The target was a biotin/lipoyl-binding carrier protein from Micrococcaceae.

Target sequence: MAETIAADMGANVWKILVAPGDKVEEDDVFMILEAMKMEIPVTAEDSGTVLSIDVAEGDVVAPGQALIQFESE

Starting nanobody, numbered sequentially along the chain: EVQLQASGGGLVQPGGSLRLSCAASGIISNFEMTSWYRQAPGKQREVVATIFPDDGAKYQDSVEGRFTISRDMAKNTVYLQMNSLKPEDTAVYFCNAVILRRRWRRYWGQGTQVTVSS

Backbone model:
């Protein structure tokens, strides 16, 4: 099932820890965002495959902005 | 498998101090960050302090100056020293770590209750 992982709030993209094609499991970390001076991991809720990454490290993102296209198993 | 064990909660009077501990059963030196979160009744879980591999630390504004996060690499343990405690610090505190196994993975410890009341 394809889905878009989106930002919940305005943030900076601090680190991207996956690449397109990566297979991940629940609780694996896609990236770490910085919001309100604190680093917040963005994690997989299900096993699946990273289809694409819509942002780059250093980007500023808005609430609702697409981060990752993900195909859950 | 990595497991995180949080401890050190309790009941204290306003102005008191507690030290929370988060002990890892695995290798903690291969981590990206370790954080303390808290959740008060009826509120969303929030991050209060984070420590990084270079011992740099960041704090939520409401606790900065009162809380200190630190670690003991030999014991694979991260501490949260909480001073000048206020009733609004009452919450269940959770430790959270991003640790490298096959991939970077987030781990949660079980919560430890902190209650600040007269």

Every structure and effect reported here came from computer prediction, and none was measured.

The first trial changed the binder's phenylalanine 52 to arginine in CDR2, and arginine 102 to leucine and arginine 103 to lysine in CDR3. Predicted affinity fell sharply. Arg52 still lay against the target's Trp14 and added salt bridges to its Glu34 and Glu39. However, Leu102 lost the bridge to target Glu25, and Lys103 traded one with target Asp22 for one with Asp28. New charge pairs did not guarantee improvement, and the starting design remained the reference, the best so far.

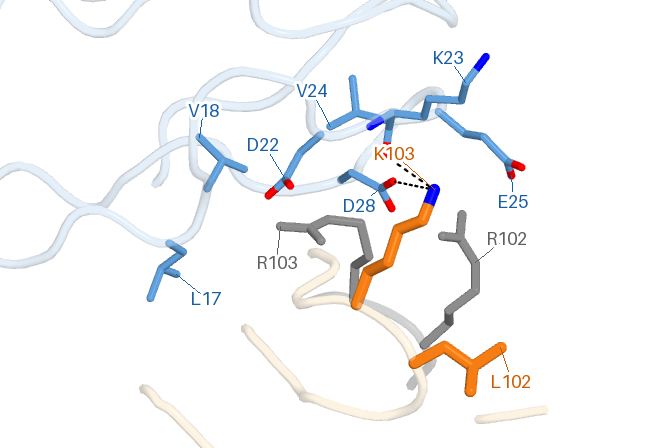
Arginine 102 to leucine and arginine 103 to lysine near target Asp22, Glu25 and Asp28, with old side chains gray, new ones orange and target residues blue. The close-ups each come from a single predicted structure, whose polar contacts are dashed; the text counts only contacts that most of the models share.

The next variant combined phenylalanine 52 to glutamine, tryptophan 104 to lysine and arginine 105 to valine. It was dropped, with much weaker predicted binding. In the reference, CDR3's Trp104 rested on target Leu17 and made a backbone-to-backbone hydrogen bond with Val29, while Arg105 paired with the target's Glu25 and Asp28. The variant had no reliable placement on the target, so its contacts could not be read.

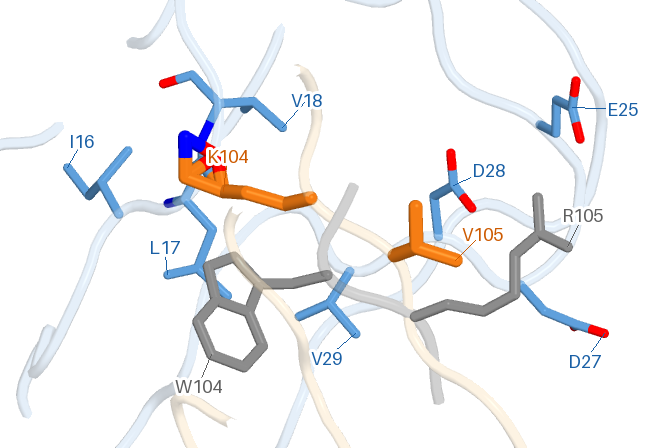
Tryptophan 104 to lysine and arginine 105 to valine, with target Leu17, Glu25, Asp28 and Val29.

Trial 3 made one substitution, tryptophan 104 to valine, which was strongly detrimental to predicted binding. Again the model found no convincing arrangement. Valine is hydrophobic but much smaller, suggesting that the broad indole ring mattered beside target Leu17.

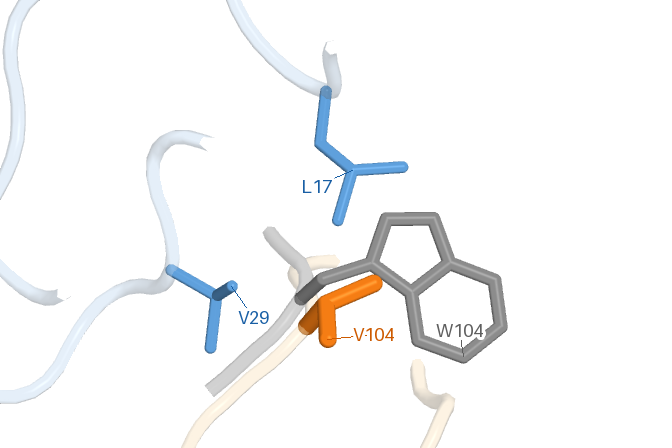
Tryptophan 104 to valine, with target Leu17 and Val29.

When phenylalanine 52 to methionine, lysine 58 to arginine and arginine 105 to serine went in together, predicted affinity dropped steeply. Met52 preserved the contacts with target Trp14 and Glu39. Arg58, also in CDR2, kept the salt bridges to target Glu34 and Glu39 but lost lysine's packing against Met38 and Glu39. Ser105 offered a hydrogen bond to target Asp28 in place of two salt bridges. Either loss could have contributed.

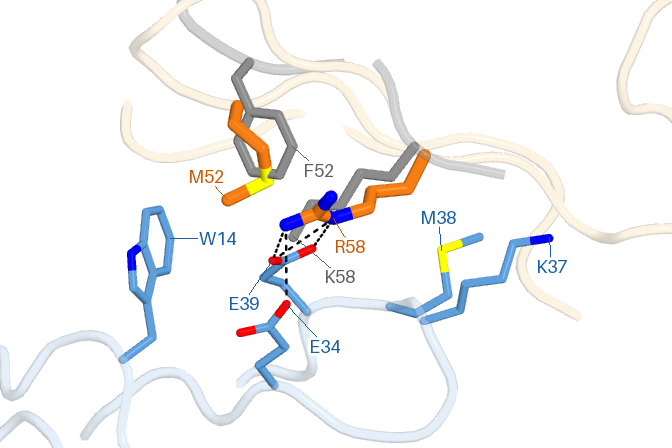
Phenylalanine 52 to methionine and lysine 58 to arginine, with target Trp14, Glu34, Met38 and Glu39.

The variant carrying threonine 50 to asparagine, arginine 102 to tryptophan and arginine 103 to leucine was predicted to bind worse and was set aside. In CDR2, Thr50 had only grazed target Met38, whereas Asn50 lay against it and hydrogen-bonded to the Glu39 backbone. Trp102 found no stable partner, and Leu103 touched only target Val24. Losing both arginines' salt bridges, to target Glu25 and Asp22, may have outweighed the gain.

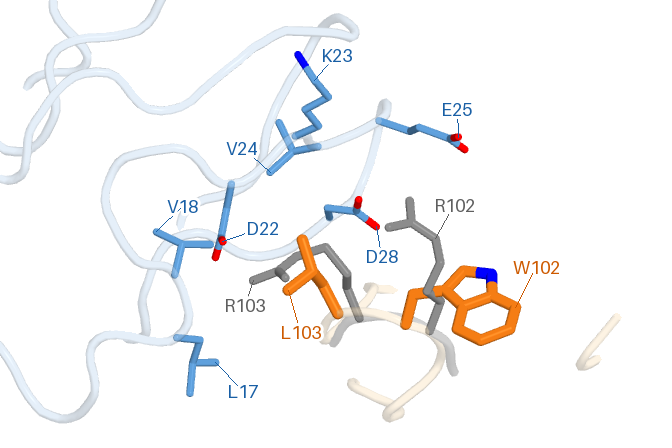
Arginine 102 to tryptophan and arginine 103 to leucine, with target Asp22, Val24 and Glu25.

For predicted binding, arginine 106 to serine in CDR3 was highly beneficial, and this variant became the reference. Arg106 had formed a salt bridge with target Asp27 and had both touched and hydrogen-bonded to Thr43. Serine kept only the backbone bond to Asp27. Elsewhere, binder Arg103 gained a hydrogen bond to the target's Lys23 backbone, binder Arg105 settled against target Asp28, and CDR1's Glu32 reached target Ile32. Perhaps removing the long charged side chain let the loop seat better, although the contacts alone did not explain so large a gain.

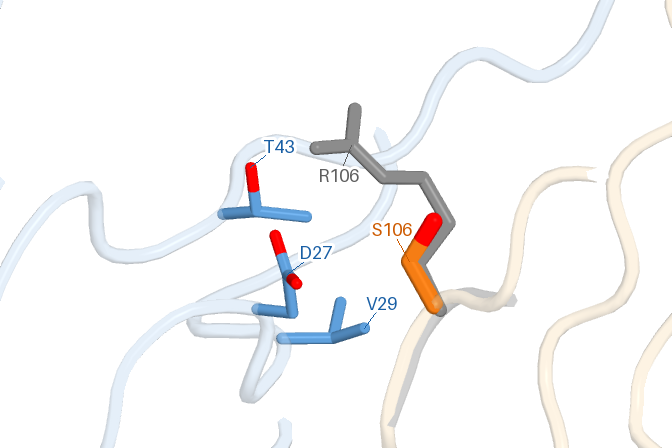
Arginine 106 to serine, with target Asp27, Val29 and Thr43.

Trial 7 put phenylalanine 52 to tyrosine, tyrosine 59 to aspartate and serine 106 to tyrosine into the new reference, and predicted affinity fell a long way. No dependable complex emerged. CDR2's Tyr59 had only brushed target Lys37 and Met38, while the other two positions made firmer contacts, but this trial could not apportion the loss.

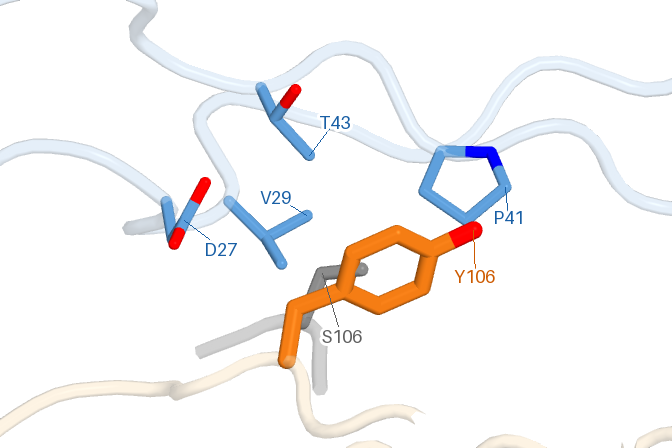
Serine 106 to tyrosine, with target Asp27, Pro41 and Thr43.

The tryptophan 104 to valine variant, now built with Ser106, was predicted to bind far worse and was discarded. Its position on the target was again uncertain. The improvement at 106 had apparently not made the ring beside target Leu17 dispensable.

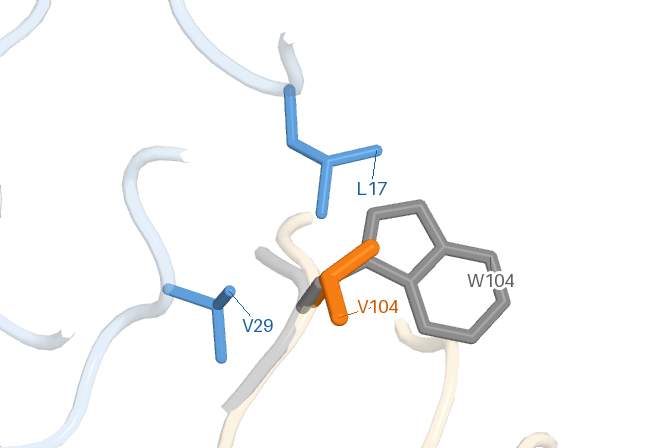
Tryptophan 104 to valine, beside target Leu17 and Val29.

On its own, serine 106 to tyrosine was very damaging to predicted binding, enough to account for a loss like that in trial 7. Serine had held target Asp27 through its backbone, and the tyrosine variant gave no trustworthy structure. A large, rigid ring may have been hard to fit near the target's Pro41 and Thr43 while preserving that bond.

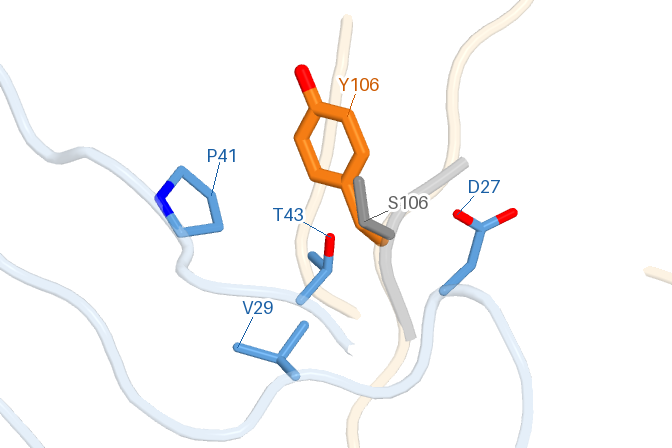
Serine 106 to tyrosine, near target Asp27, Val29, Pro41 and Thr43.

When valine 98 to glycine was introduced in CDR3, predicted affinity fell heavily. Val98 had sat against the target's Val29 and Pro41, and without it the binder could not be placed with confidence. Glycine removes the side chain and frees the backbone, so it may have both uncovered this nonpolar patch and loosened the loop.

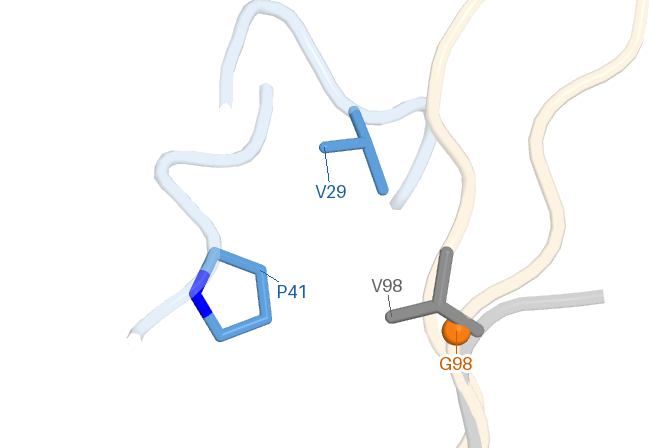
Valine 98 to glycine, with the variant laid onto the earlier design's pose beside target Val29 and Pro41.

The phenylalanine 52 to tyrosine variant was not kept, as its predicted binding was weaker. The ring still met target Trp14, but its packing against Glu39 gave way to a hydrogen bond. A hydroxyl and a carboxylate must both shed water to pair, so the new bond may not have repaid the lost contact.

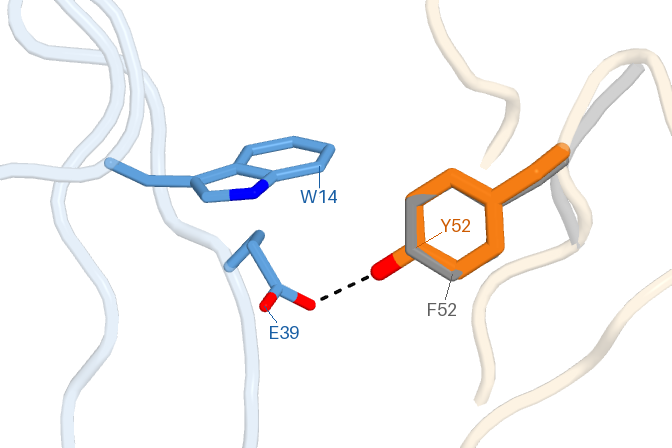
Phenylalanine 52 to tyrosine, with target Trp14 and Glu39.

In trial 12, arginine 105 to tyrosine was severely detrimental to computed binding and left no credible bound structure. Arg105 had bridged the target's Glu25 and Asp28 and lain against Asp27 and Asp28. A neutral ring cannot complement that acidic loop in the same way. The loss of positive charge, shared by the earlier valine and serine variants, was a plausible cause.

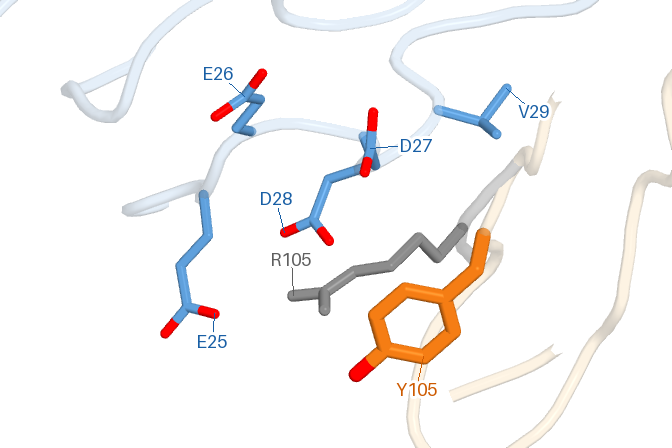
Arginine 105 to tyrosine, with target Glu25, Asp27 and Asp28.

With threonine 50 to tyrosine, tyrosine 59 to phenylalanine and valine 98 to alanine in the binder, predicted affinity was far lower and the placement unresolved. Thr50 and Tyr59 had made only glancing contact with the target's Lys37 to Glu39 stretch. Alanine offered less surface to target Val29 and Pro41, echoing the glycine trial, but crowding by Tyr50 was also possible.

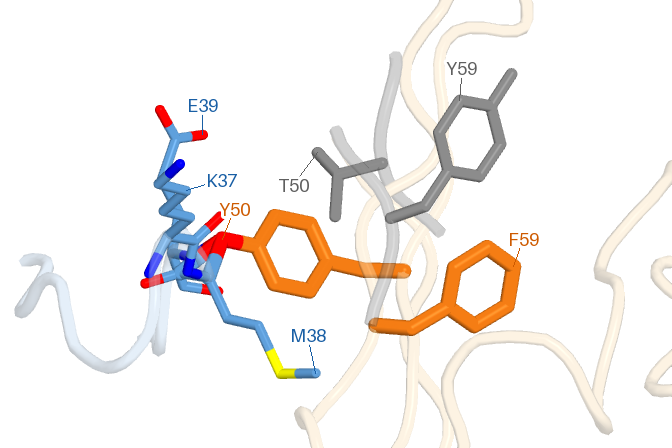
Threonine 50 to tyrosine and tyrosine 59 to phenylalanine, with target Lys37, Met38 and Glu39.

The variant with glycine 56 to arginine, valine 98 to isoleucine and serine 106 to leucine was predicted to bind better and was kept as the reference. Ile98 retained target Val29 and Pro41 and also reached Ile32. Leu106 preserved the backbone bond to target Asp27 and added packing against Pro41 and Thr43. In CDR2, Arg56 just skimmed target Trp14, where glycine had made no lasting contact. The binder's Lys58 and Arg102 also gained hydrogen bonds to the target backbone, at Lys37 and Lys23 respectively. Fuller coverage around target Pro41 was a reasonable explanation, though no substitution could be credited alone.

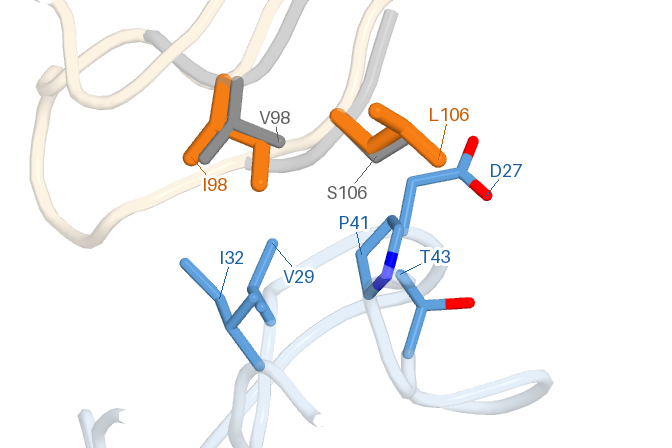
Valine 98 to isoleucine and serine 106 to leucine, with target Asp27, Val29, Ile32, Pro41 and Thr43.

In this background, tryptophan 104 to valine was strongly unfavorable for predicted binding. This time the contacts could be read: Val104 touched target Leu17 and Val29 and kept the backbone bond. Binder Arg103 gained salt bridges, but the two newly acquired backbone hydrogen bonds disappeared, as did packing between binder Glu32 and target Lys15. The local contacts did not explain the loss, so tryptophan may also have helped to position the rest of the binder.

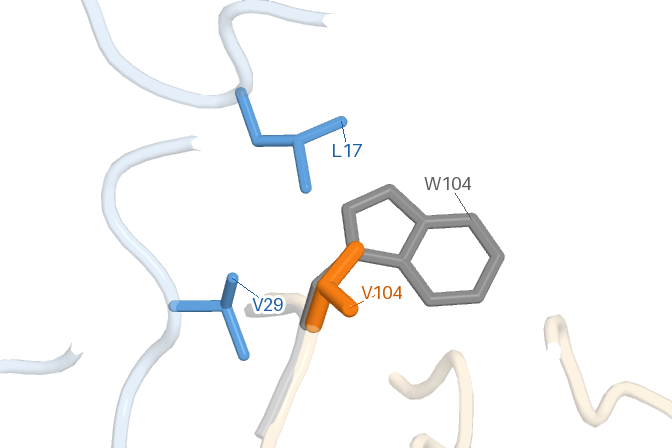
Tryptophan 104 to valine, shown with target Leu17 and Val29.

When arginine 103 to phenylalanine was put into the binder, predicted affinity held about level, and the reference stayed. The salt bridge to target Asp22 and the hydrogen bond to the Lys23 backbone were lost, but the ring spread across Asp22, Lys23, Val24 and Asp28. Broader packing apparently compensated, suggesting that charge was not essential here.

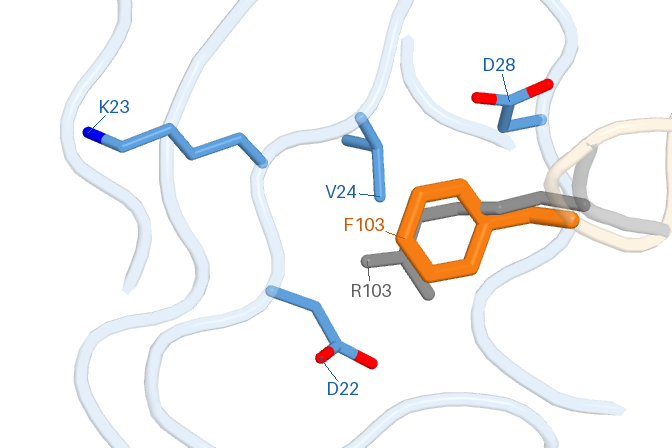
Arginine 103 to phenylalanine, with target Asp22, Lys23, Val24 and Asp28.

The isoleucine 98 to leucine variant was dropped for weaker predicted binding. Leucine still touched target Val29 and Ile32 but lost Pro41, and the backbone hydrogen bonds made by binder Lys58 and Arg102 went too. Since these side chains are isomers, shape was the likely difference: isoleucine, like valine, branches next to the backbone.

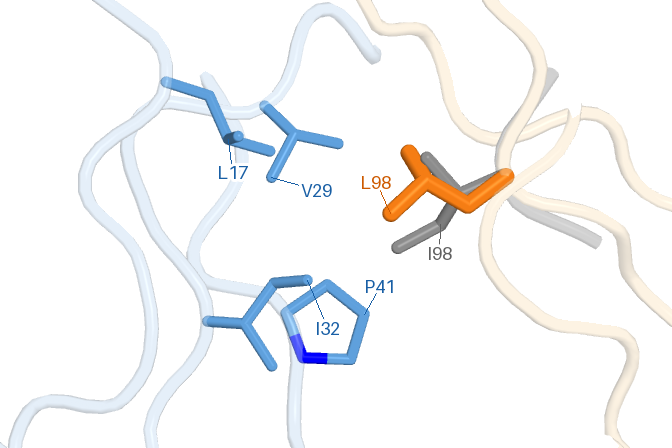
Isoleucine 98 to leucine, with target Val29, Ile32 and Pro41.

For predicted binding, arginine 56 to tyrosine was roughly neutral, and it was not adopted. Arginine's faint contact with target Trp14 vanished, along with the bond from binder Arg102 to the target's Lys23 backbone, and tyrosine found no steady partner. This suggested that the gain in trial 14 had not depended on arginine at this position.

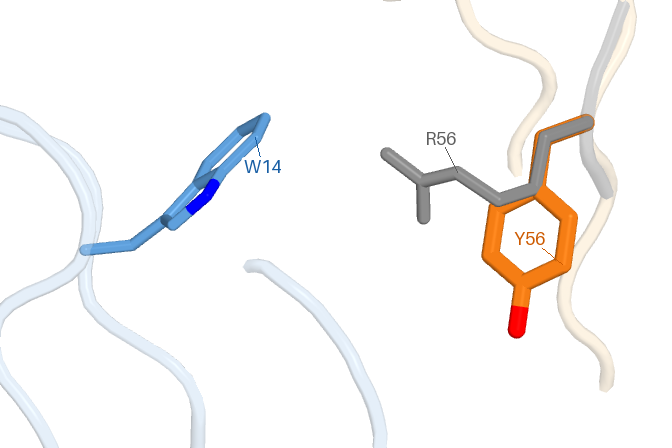
Arginine 56 to tyrosine, with target Trp14.

The best design overall came from trial 14. It differed from the start by glycine 56 to arginine, valine 98 to isoleucine and arginine 106 to leucine, and it had a confidently modelled interface and much better predicted binding.

Final sequence: EVQLQASGGGLVQPGGSLRLSCAASGIISNFEMTSWYRQAPGKQREVVATIFPDDRAKYQDSVEGRFTISRDMAKNTVYLQMNSLKPEDTAVYFCNAIILRRRWRLYWGQGTQVTVSS

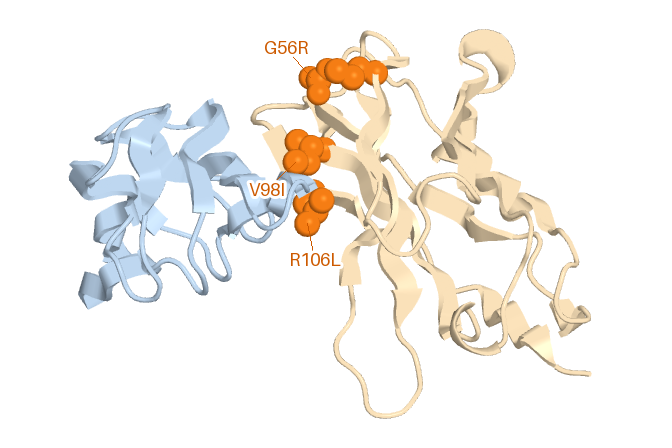
The final complex, with the target pale blue, the binder pale orange and the side chains that differ from the start as orange spheres.

The predictions favored a CDR3 that combined backbone hydrogen bonds to the target's Val29 and Asp27 with well-fitted nonpolar side chains. That meant tryptophan at binder position 104 against target Leu17, and isoleucine or valine at 98 over target Val29 and Pro41. Position 106 did well with serine or leucine, the latter reaching target Pro41 and Thr43. The target's acidic Glu25 and Asp28 were best met by the binder's Arg105 and Arg102, although 102 was never changed alone. Position 103 accepted arginine or phenylalanine, and 56 accepted arginine or tyrosine.

Outside CDR3, the favored design kept Phe52 against target Trp14 and Glu39, and Lys58 paired with target Glu34 and Glu39. Several binder positions contributed contacts but went untested: Glu32 paired with target Lys15, Met33 lay on target Ile32, Glu39 and Pro41, and in the framework Val47 met target Met38 and Ile40 while Asp61 paired with target Lys37.

The predictions argued against shrinking binder residues 98 or 104, using leucine at 98, removing the charge at 105, adding a hydroxyl to the ring at 52, or placing arginine or tyrosine at 106. An extra salt bridge or hydrogen bond was not by itself a sign of better predicted binding.